The binder covered a largely hydrophobic surface of its target, an SRPBCC family protein from Actinomycetes. There, a helical stretch rich in leucine and proline lay beside strands and loops carrying a few charged side chains.

The target sequence: MGAFELTREIARDPATVWGVLGDVERTPEWYEAIVRVTPLAAPAVDAGAGARFELVRALPGGQAINVVEVTEFEPLERLTLTSRSGPTPFTYRYSLEPSPTGTRLTLHGDISAEGLSGPAGLLGPLATPLFKNGMRTNLGVLARLVEGS

The starting design, a 94-residue minibinder: GRFRRLLRRFIRRFRRVLRRARRGEDPRRLDEEAAALLEEPVDDTTDAASFDKLFALYLKMVKAAEKNDSLVSAFANILEARPDFEAEFLDDDD

Structure prediction before any mutation:
């Protein structure tokens, strides 16, 4: 199990950043490889916490499908997405804070490799840096998207 | 580009590990070396397209490793099944 943290300054106010980040169906606009986000039937709570989505990622050699749940939803402040399926379950917690230049976005990621067994277990330590580097790239796209709007 | 060079380096180094396995070196140590060969591409990937290719490779290796007795065998099976592996994971857009 490994954790990482990324911080990014975005030159737009938190409400503008939240308009993209907090709308999970807009994820394909900034999260590379994700080509489709489909809402799943969710418990009767507000539009945030408890909502579930199917995320389809187009990769060389085929598609990868994850189901994620919104496990924290505080408009303008926090979005947490949790995936409990696949070989590397993860939690991404996004936090927004006003800053002198706009918004400070912090992403805290937790990556589990508990589902890897036998020889695959030796690949577990690579999951955290792999996911961190991928998310660093995605946050760059998010920032440019929001700053250009 | 950079990802293409890193992938070729990985494959070249893995083939050396595979030859050592065929000569009877300790399979446990070789598995650790095979896993470590991915550290450089993982650490050095800096763009989204290269990340997606590396992530796909990682998932293939995890899946193959679940079906094999060793990482060396799993990686060898991936390369054997796809003789044009470099071409599949590398495009001409640099």
């Amino acid at each position: 199990m490994g954790a990482f943290e990324l911080t990014r300054e975005i030159a737009r106010d938190p409400a503008t950043v939240w308009g993209v980040l907090g709308d999970v169906e807009r994820t394909p606009e900034w999260y590379e490889a994700i080509v489709r986000v489909t809402p799943l039937a969710a418990p009767a709570v507000d539009a945030g916490a408890g909502a579930r989505f199917e995320l389809v990622r187009a990769l060389p050699g085929g598609q990868a499908i994850n189901v994620v749940e919104v496990t924290e939803f505080e408009p303008l402040e926090r979005l947490t997405l949790t995936s409990r399926s696949g070989p590397t379950p993860f939690t991404y917690r996004y936090s927004l804070e006003p800053s002198p230049t706009g918004t400070r976005l912090t992403l805290h990621g937790d990556i589990s490799a508990e589902g890897l067994s036998g020889p695959a277990g030796l690949l577990g330590p690579l999951a955290t840096p792999l996911f961190k580097n991928g998310m660093r790239t995605n946050l760059g796209v998010l920032a440019r998207l929001v700053e250009g709007s | 580009g950079r990802f293409r060079r890193l992938l070729r380096r990985f494959i070249r180094r893995f083939r050396r590990v595979l030859r050592r396995a065929r000569r009877g070196e300790d399979p446990r140590r070789l598995d650790e070396e095979a896993a470590a060969l991915l550290e450089e591409p993982v650490d050095d990937t800096t763009d989204a397209a290269s990340f997606d290719k590396l992530f796909a490779l990682y998932l293939k290796m995890v899946k193959a490793a679940e079906k094999n007795d060793s990482l060396v065998s799993a990686f060898a099976n991936i390369l054997e099944a796809r003789p044009d592996f470099e071409a599949e994971f590398l495009d001409d857009d640099d």

Nothing was measured in a lab; the structures and the effect of every change were computed. Each variant was compared with the parent, the best design up to that point. Mutations always refer to the binder.

We begin with Phe51Gln + Glu66Lys, both in helix 3. Phe51 had rested against target Leu130 and Gly134, while Glu66 only grazed the target near Leu116. Computed binding went down sharply. No reliable complex emerged, so the lost ring and the reversed charge could not be told apart as causes.

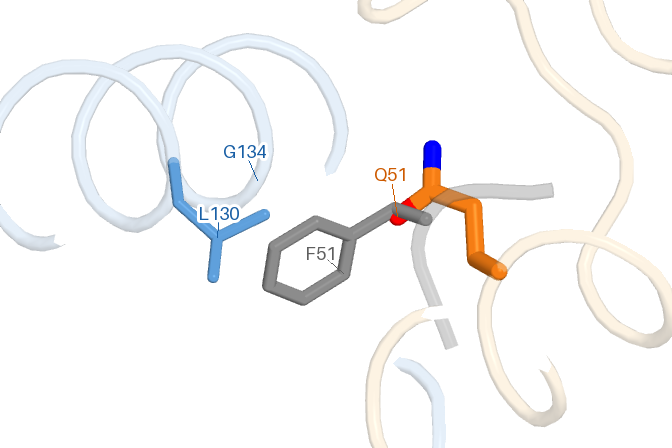
Phe51Gln overlaid on the parent's pose near Leu130 and Gly134, with the old side chain gray, the new one orange and target residues blue. In every panel, a dashed line is a polar contact in that particular model; only those that persist from model to model count as bonds in the text.

In helix 2 came Glu39Arg + Val42Ile. Glu39 had touched target Leu126; Val42 had met Pro129 and Leu130, with a backbone hydrogen bond to Asn133. The pair was predicted to be helpful and became the parent. Arg39 now reached Pro129 as well, and Ile42 added Leu126 while keeping valine's contacts. Longer side chains probably covered this hydrophobic ridge more fully, though neither earned the credit alone.

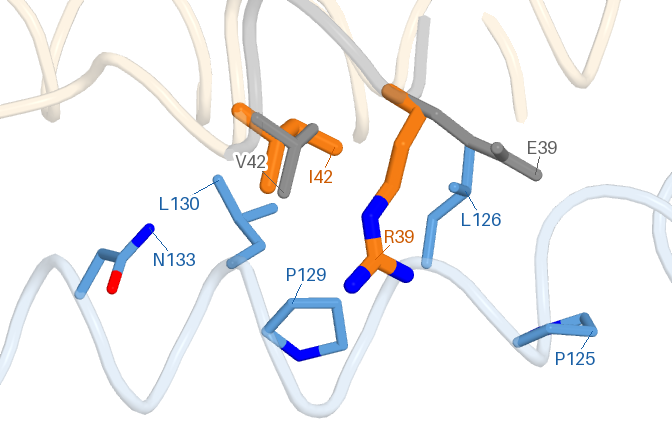
Glu39Arg + Val42Ile beside target Leu126, Pro129, Leu130 and Asn133.

Glu66Gln + Asp69Leu removed two acids that had only brushed target Ala120 and Pro119, respectively. The calculation strongly disfavored it and gave no dependable pose. Such faint contacts did not explain the loss.

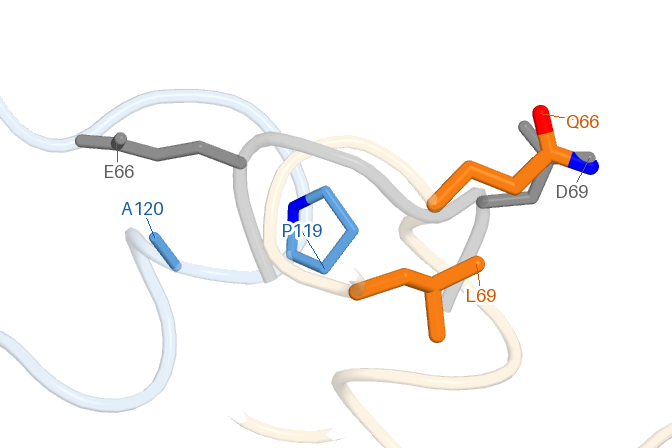
Glu66Gln + Asp69Leu overlaid on the parent's pose near target Pro119 and Ala120.

Ser70Pro + Leu71Glu changed a loop serine at the edge of target Pro119 and a helix 4 leucine lying against Leu123. This was predicted to be very harmful, and the binder's placement became uncertain. A charge beside a hydrophobic leucine is costly, and proline may also have strained the loop.

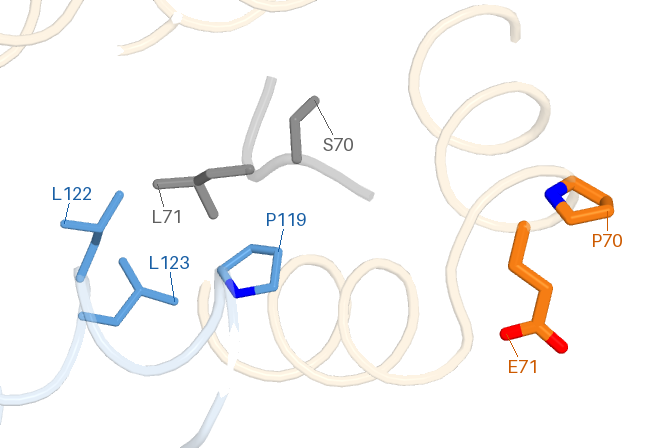
Ser70Pro + Leu71Glu overlaid on the parent's pose near target Pro119, Leu122 and Leu123.

In Ala65Pro + Phe89Ile, the helix 3 alanine had sat against target Pro119 and Ala120, and the helix 5 phenylalanine against Pro60. Computed binding fell steeply, leaving no trustworthy model. Proline lacks the backbone hydrogen that a helix needs, making it a plausible, though unproven, cause.

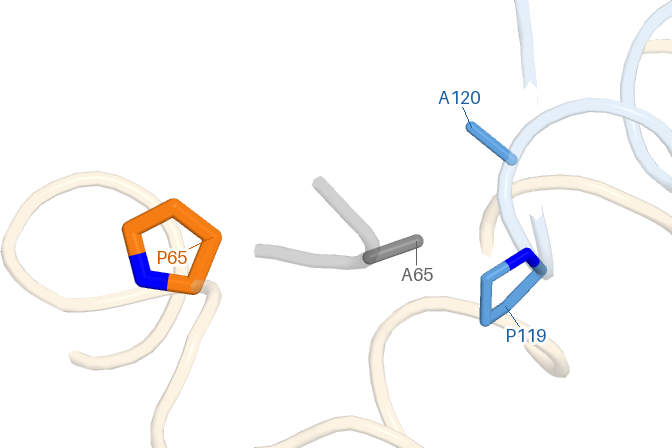
Ala65Pro overlaid on the parent's pose near target Pro119 and Ala120.

Ala56Val + Val62Ala moved bulk along helix 3, where Ala56 had touched target Leu59 and Pro60, and Val62 had touched Leu123. The exchange was disfavored by the calculation. Val56 found no new partners, while Ala62 scarcely reached Leu123, suggesting that useful packing had been given up for nothing.

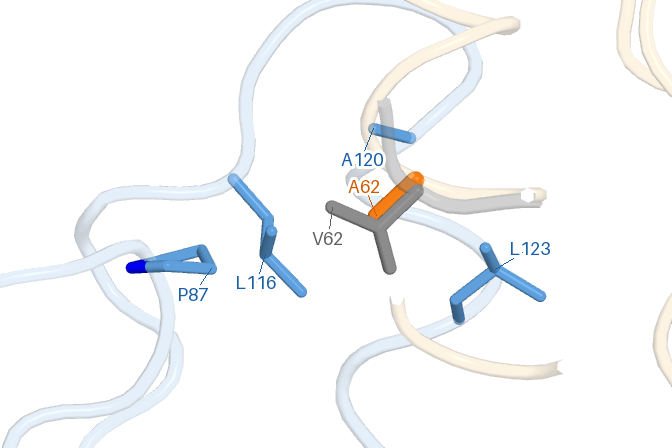
Val62Ala near target Leu116, Ala120 and Leu123.

Phe55Tyr + Tyr58Gln altered two central aromatics. Phe55 had nestled among target Arg57, Leu59 and Phe131; Tyr58 had contacted Leu123, Ala127 and Leu130 and hydrogen-bonded to Leu123's backbone. The predicted harm was large, with no convincing complex. A buried hydroxyl at 55, a missing ring at 58, or both could have spoiled the hydrophobic center.

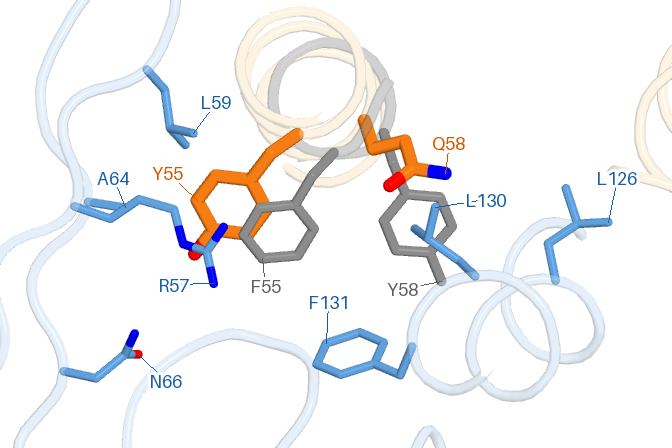
Phe55Tyr + Tyr58Gln overlaid on the parent's pose near target Arg57, Leu59, Leu130 and Phe131.

Next was Leu59Met + Glu88Asn. The binder's Leu59 had skimmed target Leu59, Ala64 and Pro87, while Glu88, in helix 5, had touched Pro60 and hydrogen-bonded to Gly61's backbone. Computed binding dropped a long way, and the pose was uncertain. The shorter asparagine may have fallen short of that backbone.

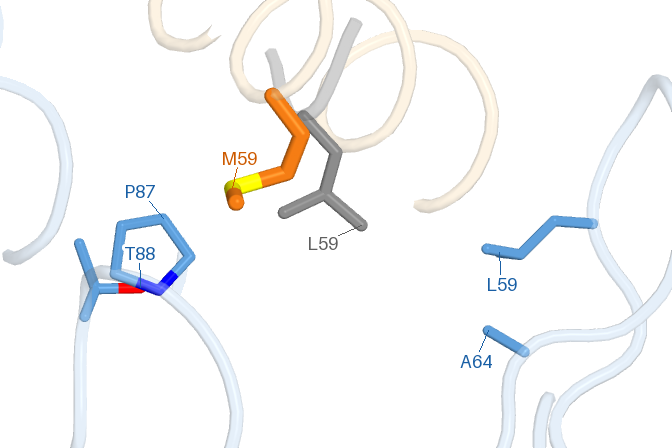
Leu59Met near target Leu59, Ala64, Pro87 and Thr88.

Arg39Phe + Leu71Ile replaced residues that had lain against target Leu126 and Pro129, and against Leu123, respectively. It was heavily disfavored by the calculation, with no reliable arrangement to inspect. Both new residues were hydrophobic, so shape may have mattered: phenylalanine is rigid, and isoleucine branches close to the backbone.

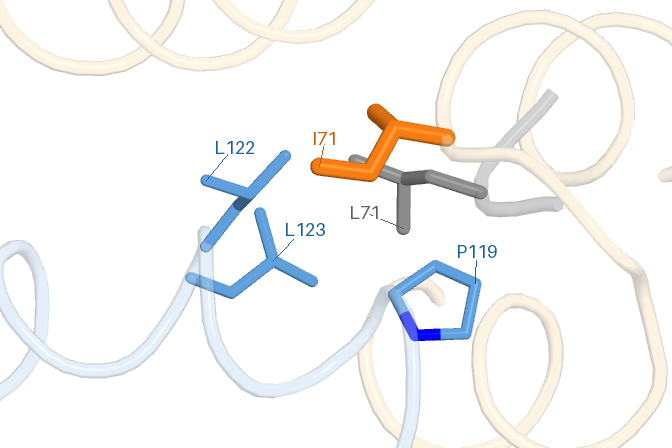
Leu71Ile near target Pro119, Leu122 and Leu123.

Phe51Gln + Met61Leu brought back an earlier mutation with a different partner. Phe51 had still been on target Leu130 and Gly134, and Met61, in helix 3, on Leu123. Computed binding went up, and this became the parent. Gln51 hydrogen-bonded to Thr137 and the backbone of Asn133. Leu61 hardly met Leu123, but binder Phe75 now did, and binder Glu32 reached Leu122. An amide seemed to suit this polar edge, though repacking may have contributed. Evidently Gln51 did not by itself doom a design.

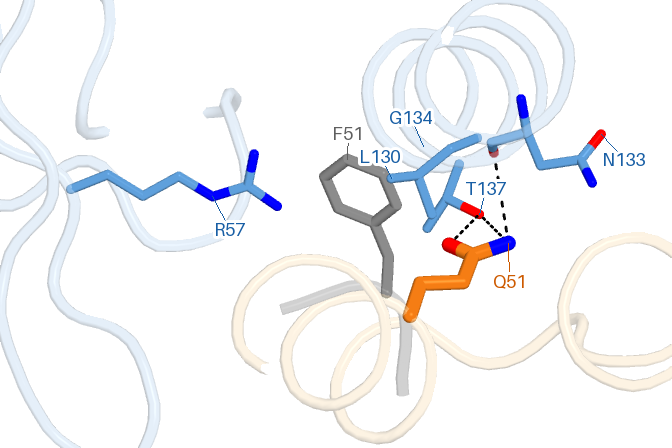
Phe51Gln beside target Leu130, Asn133, Gly134 and Thr137.

Ala35Thr + Glu66Lys changed a helix 2 alanine seated on target Leu122 and a glutamate with no lasting target contact. It was predicted to be severely harmful. Thr35 only grazed Leu122, and binder Glu32 and Phe75 lost their contacts with Leu122 and Leu123. Threonine may have crowded a close fit. Lys66 made no steady contact, but it had now appeared in two large losses, hinting at an indirect effect.

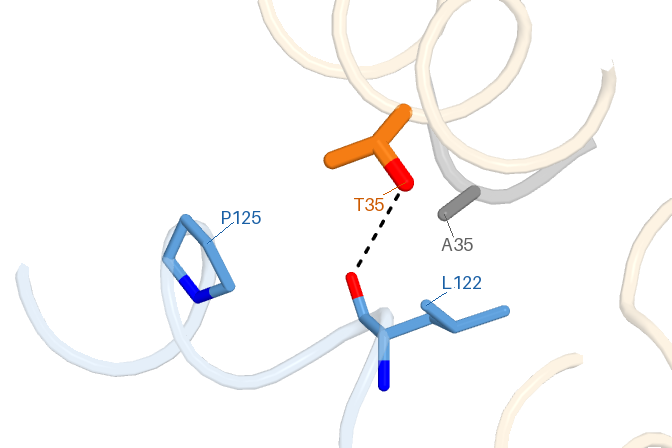
Ala35Thr near target Leu122 and Pro125.

Gln51Asp + Phe55Asp put acids in place of the amide bonded to target Asn133 and Thr137 and the ring among Arg57, Leu59, Leu130 and Phe131. Computed binding plunged, and no credible pose remained. Aspartate cannot normally donate hydrogen bonds through its side chain, and at 55 it probably brought charge into a hydrophobic hollow.

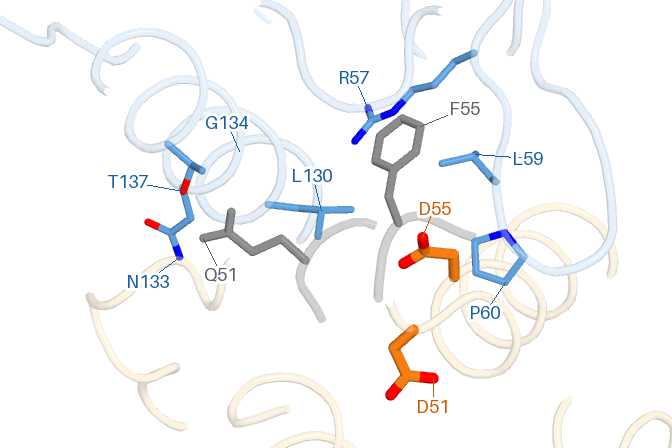
Gln51Asp + Phe55Asp overlaid on the parent's pose near target Arg57, Leu59, Leu130 and Asn133.

Asp52Phe + Leu54Phe added two rings to helix 3. Asp52 had formed a salt bridge with target Arg57 and touched Leu59, close to the like-charged target Glu32; Leu54 had merely skirted Leu130. The calculation disfavored the pair. Phe52 spread over target Glu32, Ala33, Leu59 and Pro60, while Phe54 gained nothing. The extra packing apparently did not repay losing the salt bridge and Gln51's bond to Asn133.

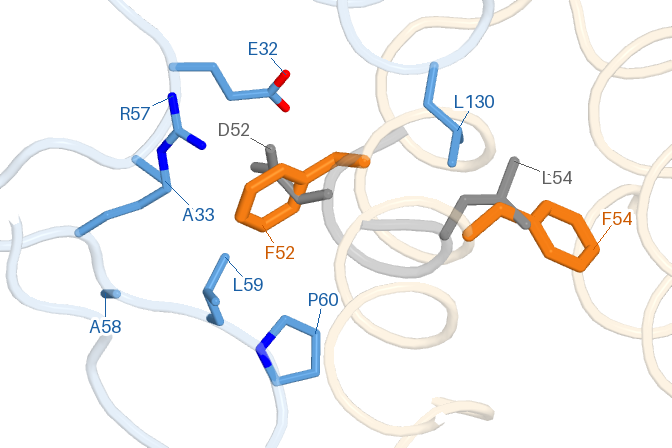
Asp52Phe + Leu54Phe near target Glu32, Arg57, Leu59 and Leu130.

With Leu38Ile + Gln51Val, the affected contacts were helix 2's packing on target Leu126 and the hydrogen bonds to Asn133 and Thr137. The variant was predicted to be very harmful. Ile38 still met Leu126, but Val51 made only glancing contacts. Short and nonpolar, it offered neither glutamine's bonds nor phenylalanine's reach, which likely mattered.

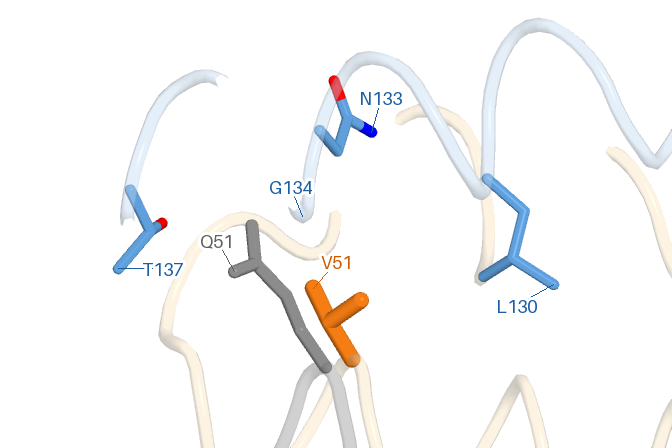
Gln51Val near target Leu130, Asn133, Gly134 and Thr137.

Glu32Ile + Ala65Phe replaced the binder glutamate on target Leu122 and the alanine on Pro119 and Ala120. Computed binding went far down. Ile32 scarcely touched Leu122. Phe65 reached Leu123, but Tyr58 lost its hydrogen bond to that residue and Phe75 its contact. The large ring may have wedged its neighbors away.

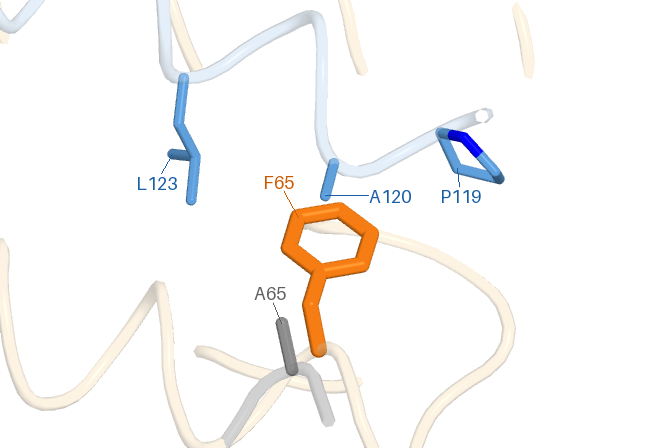
Ala65Phe near target Pro119, Ala120 and Leu123.

Leu54Phe + Leu71Tyr enlarged one leucine on the fringe of target Leu130 and another by now fitted among Pro119, Leu122 and Leu123. The calculation disfavored this strongly and settled on no dependable pose. Phe54 had appeared in a milder loss, so crowding by Tyr71 seemed the likelier cause.

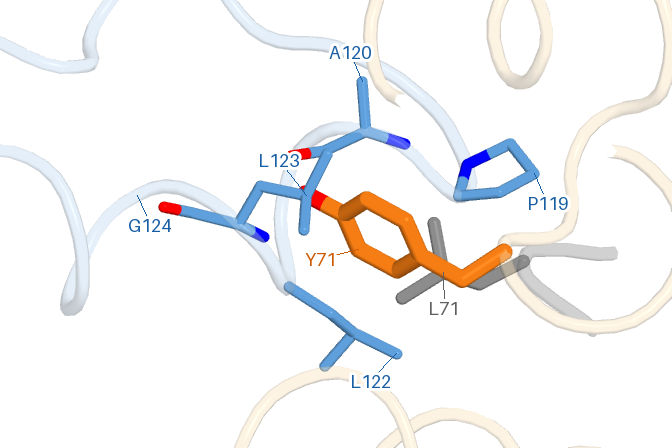
Leu71Tyr overlaid on the parent's pose near target Pro119, Leu122 and Leu123.

Leu38Ile + Leu71Phe changed the leucine on target Leu126 and that same leucine among Pro119, Leu122 and Leu123. The predicted harm was again large, with no reliable complex. Acidic, branched and aromatic replacements at 71 had all accompanied large losses, suggesting a site shaped for leucine, although Ile38 was also suspect.

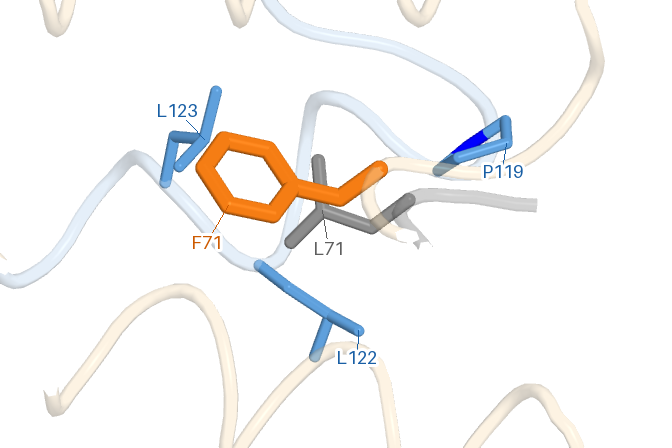
Leu71Phe overlaid on the parent's pose near target Pro119, Leu122 and Leu123.

Arg39Met + Gln51Asn altered the arginine on target Leu126 and Pro129 and shortened the amide bonded to Asn133 and Thr137. Computed binding went down. Met39 traded Pro129 for Pro125, Asn51 bonded to Leu130's backbone instead, and Asp52 lost its salt bridge with Arg57. The shorter amide probably could not reach glutamine's partners.

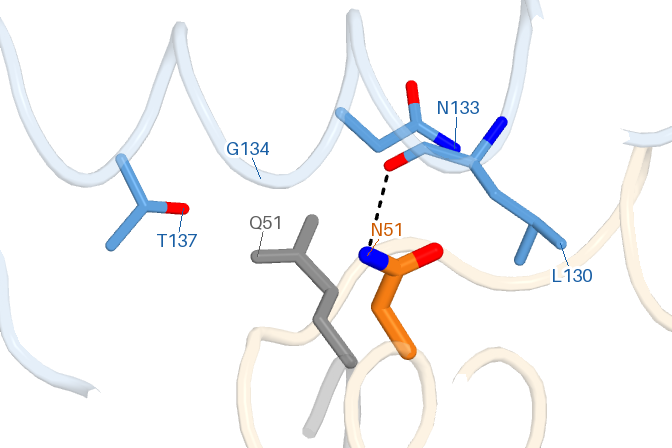
Gln51Asn near target Leu130, Asn133, Gly134 and Thr137.

The best design overall carried Glu39Arg + Val42Ile + Phe51Gln + Met61Leu. It had a confidently modelled interface and was predicted to bind far better than the starting design.

Its sequence: GRFRRLLRRFIRRFRRVLRRARRGEDPRRLDEEAAALLREPIDDTTDAASQDKLFALYLKLVKAAEKNDSLVSAFANILEARPDFEAEFLDDDD

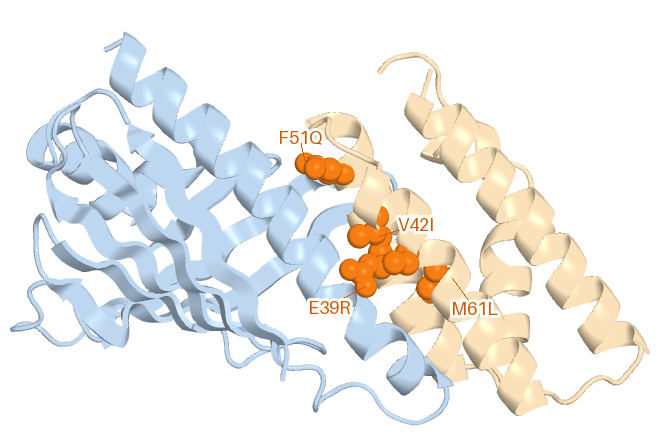
The final complex, with the target pale blue, the binder pale orange and the side chains that differ from the start as orange spheres.

What did this target want? Mutations came in pairs, so the preferences at single positions remained inferences. The predictions favored close hydrophobic cover of the target's helical stretch: binder Leu38, Arg39 and Ile42 along Leu126, and Val62 and Leu71 against Leu123. At the center they favored aromatics, with Phe55 reaching target Leu59 and Phe131, and Tyr58 bonding to Leu123's backbone. Small alanines suited the close approaches at binder positions 35 and 65.

Around that center, the predictions favored polar side chains of the right length: Gln51 for target Asn133 and Thr137, Asp52 for Arg57, and Glu88 for Gly61's backbone. They disfavored variants that put charge in the hydrophobic center, added bulk or proline at 65, shortened 51 or 62, or replaced Leu71 or Glu66. Side chains that fitted fared better in the calculation than ones that simply touched more.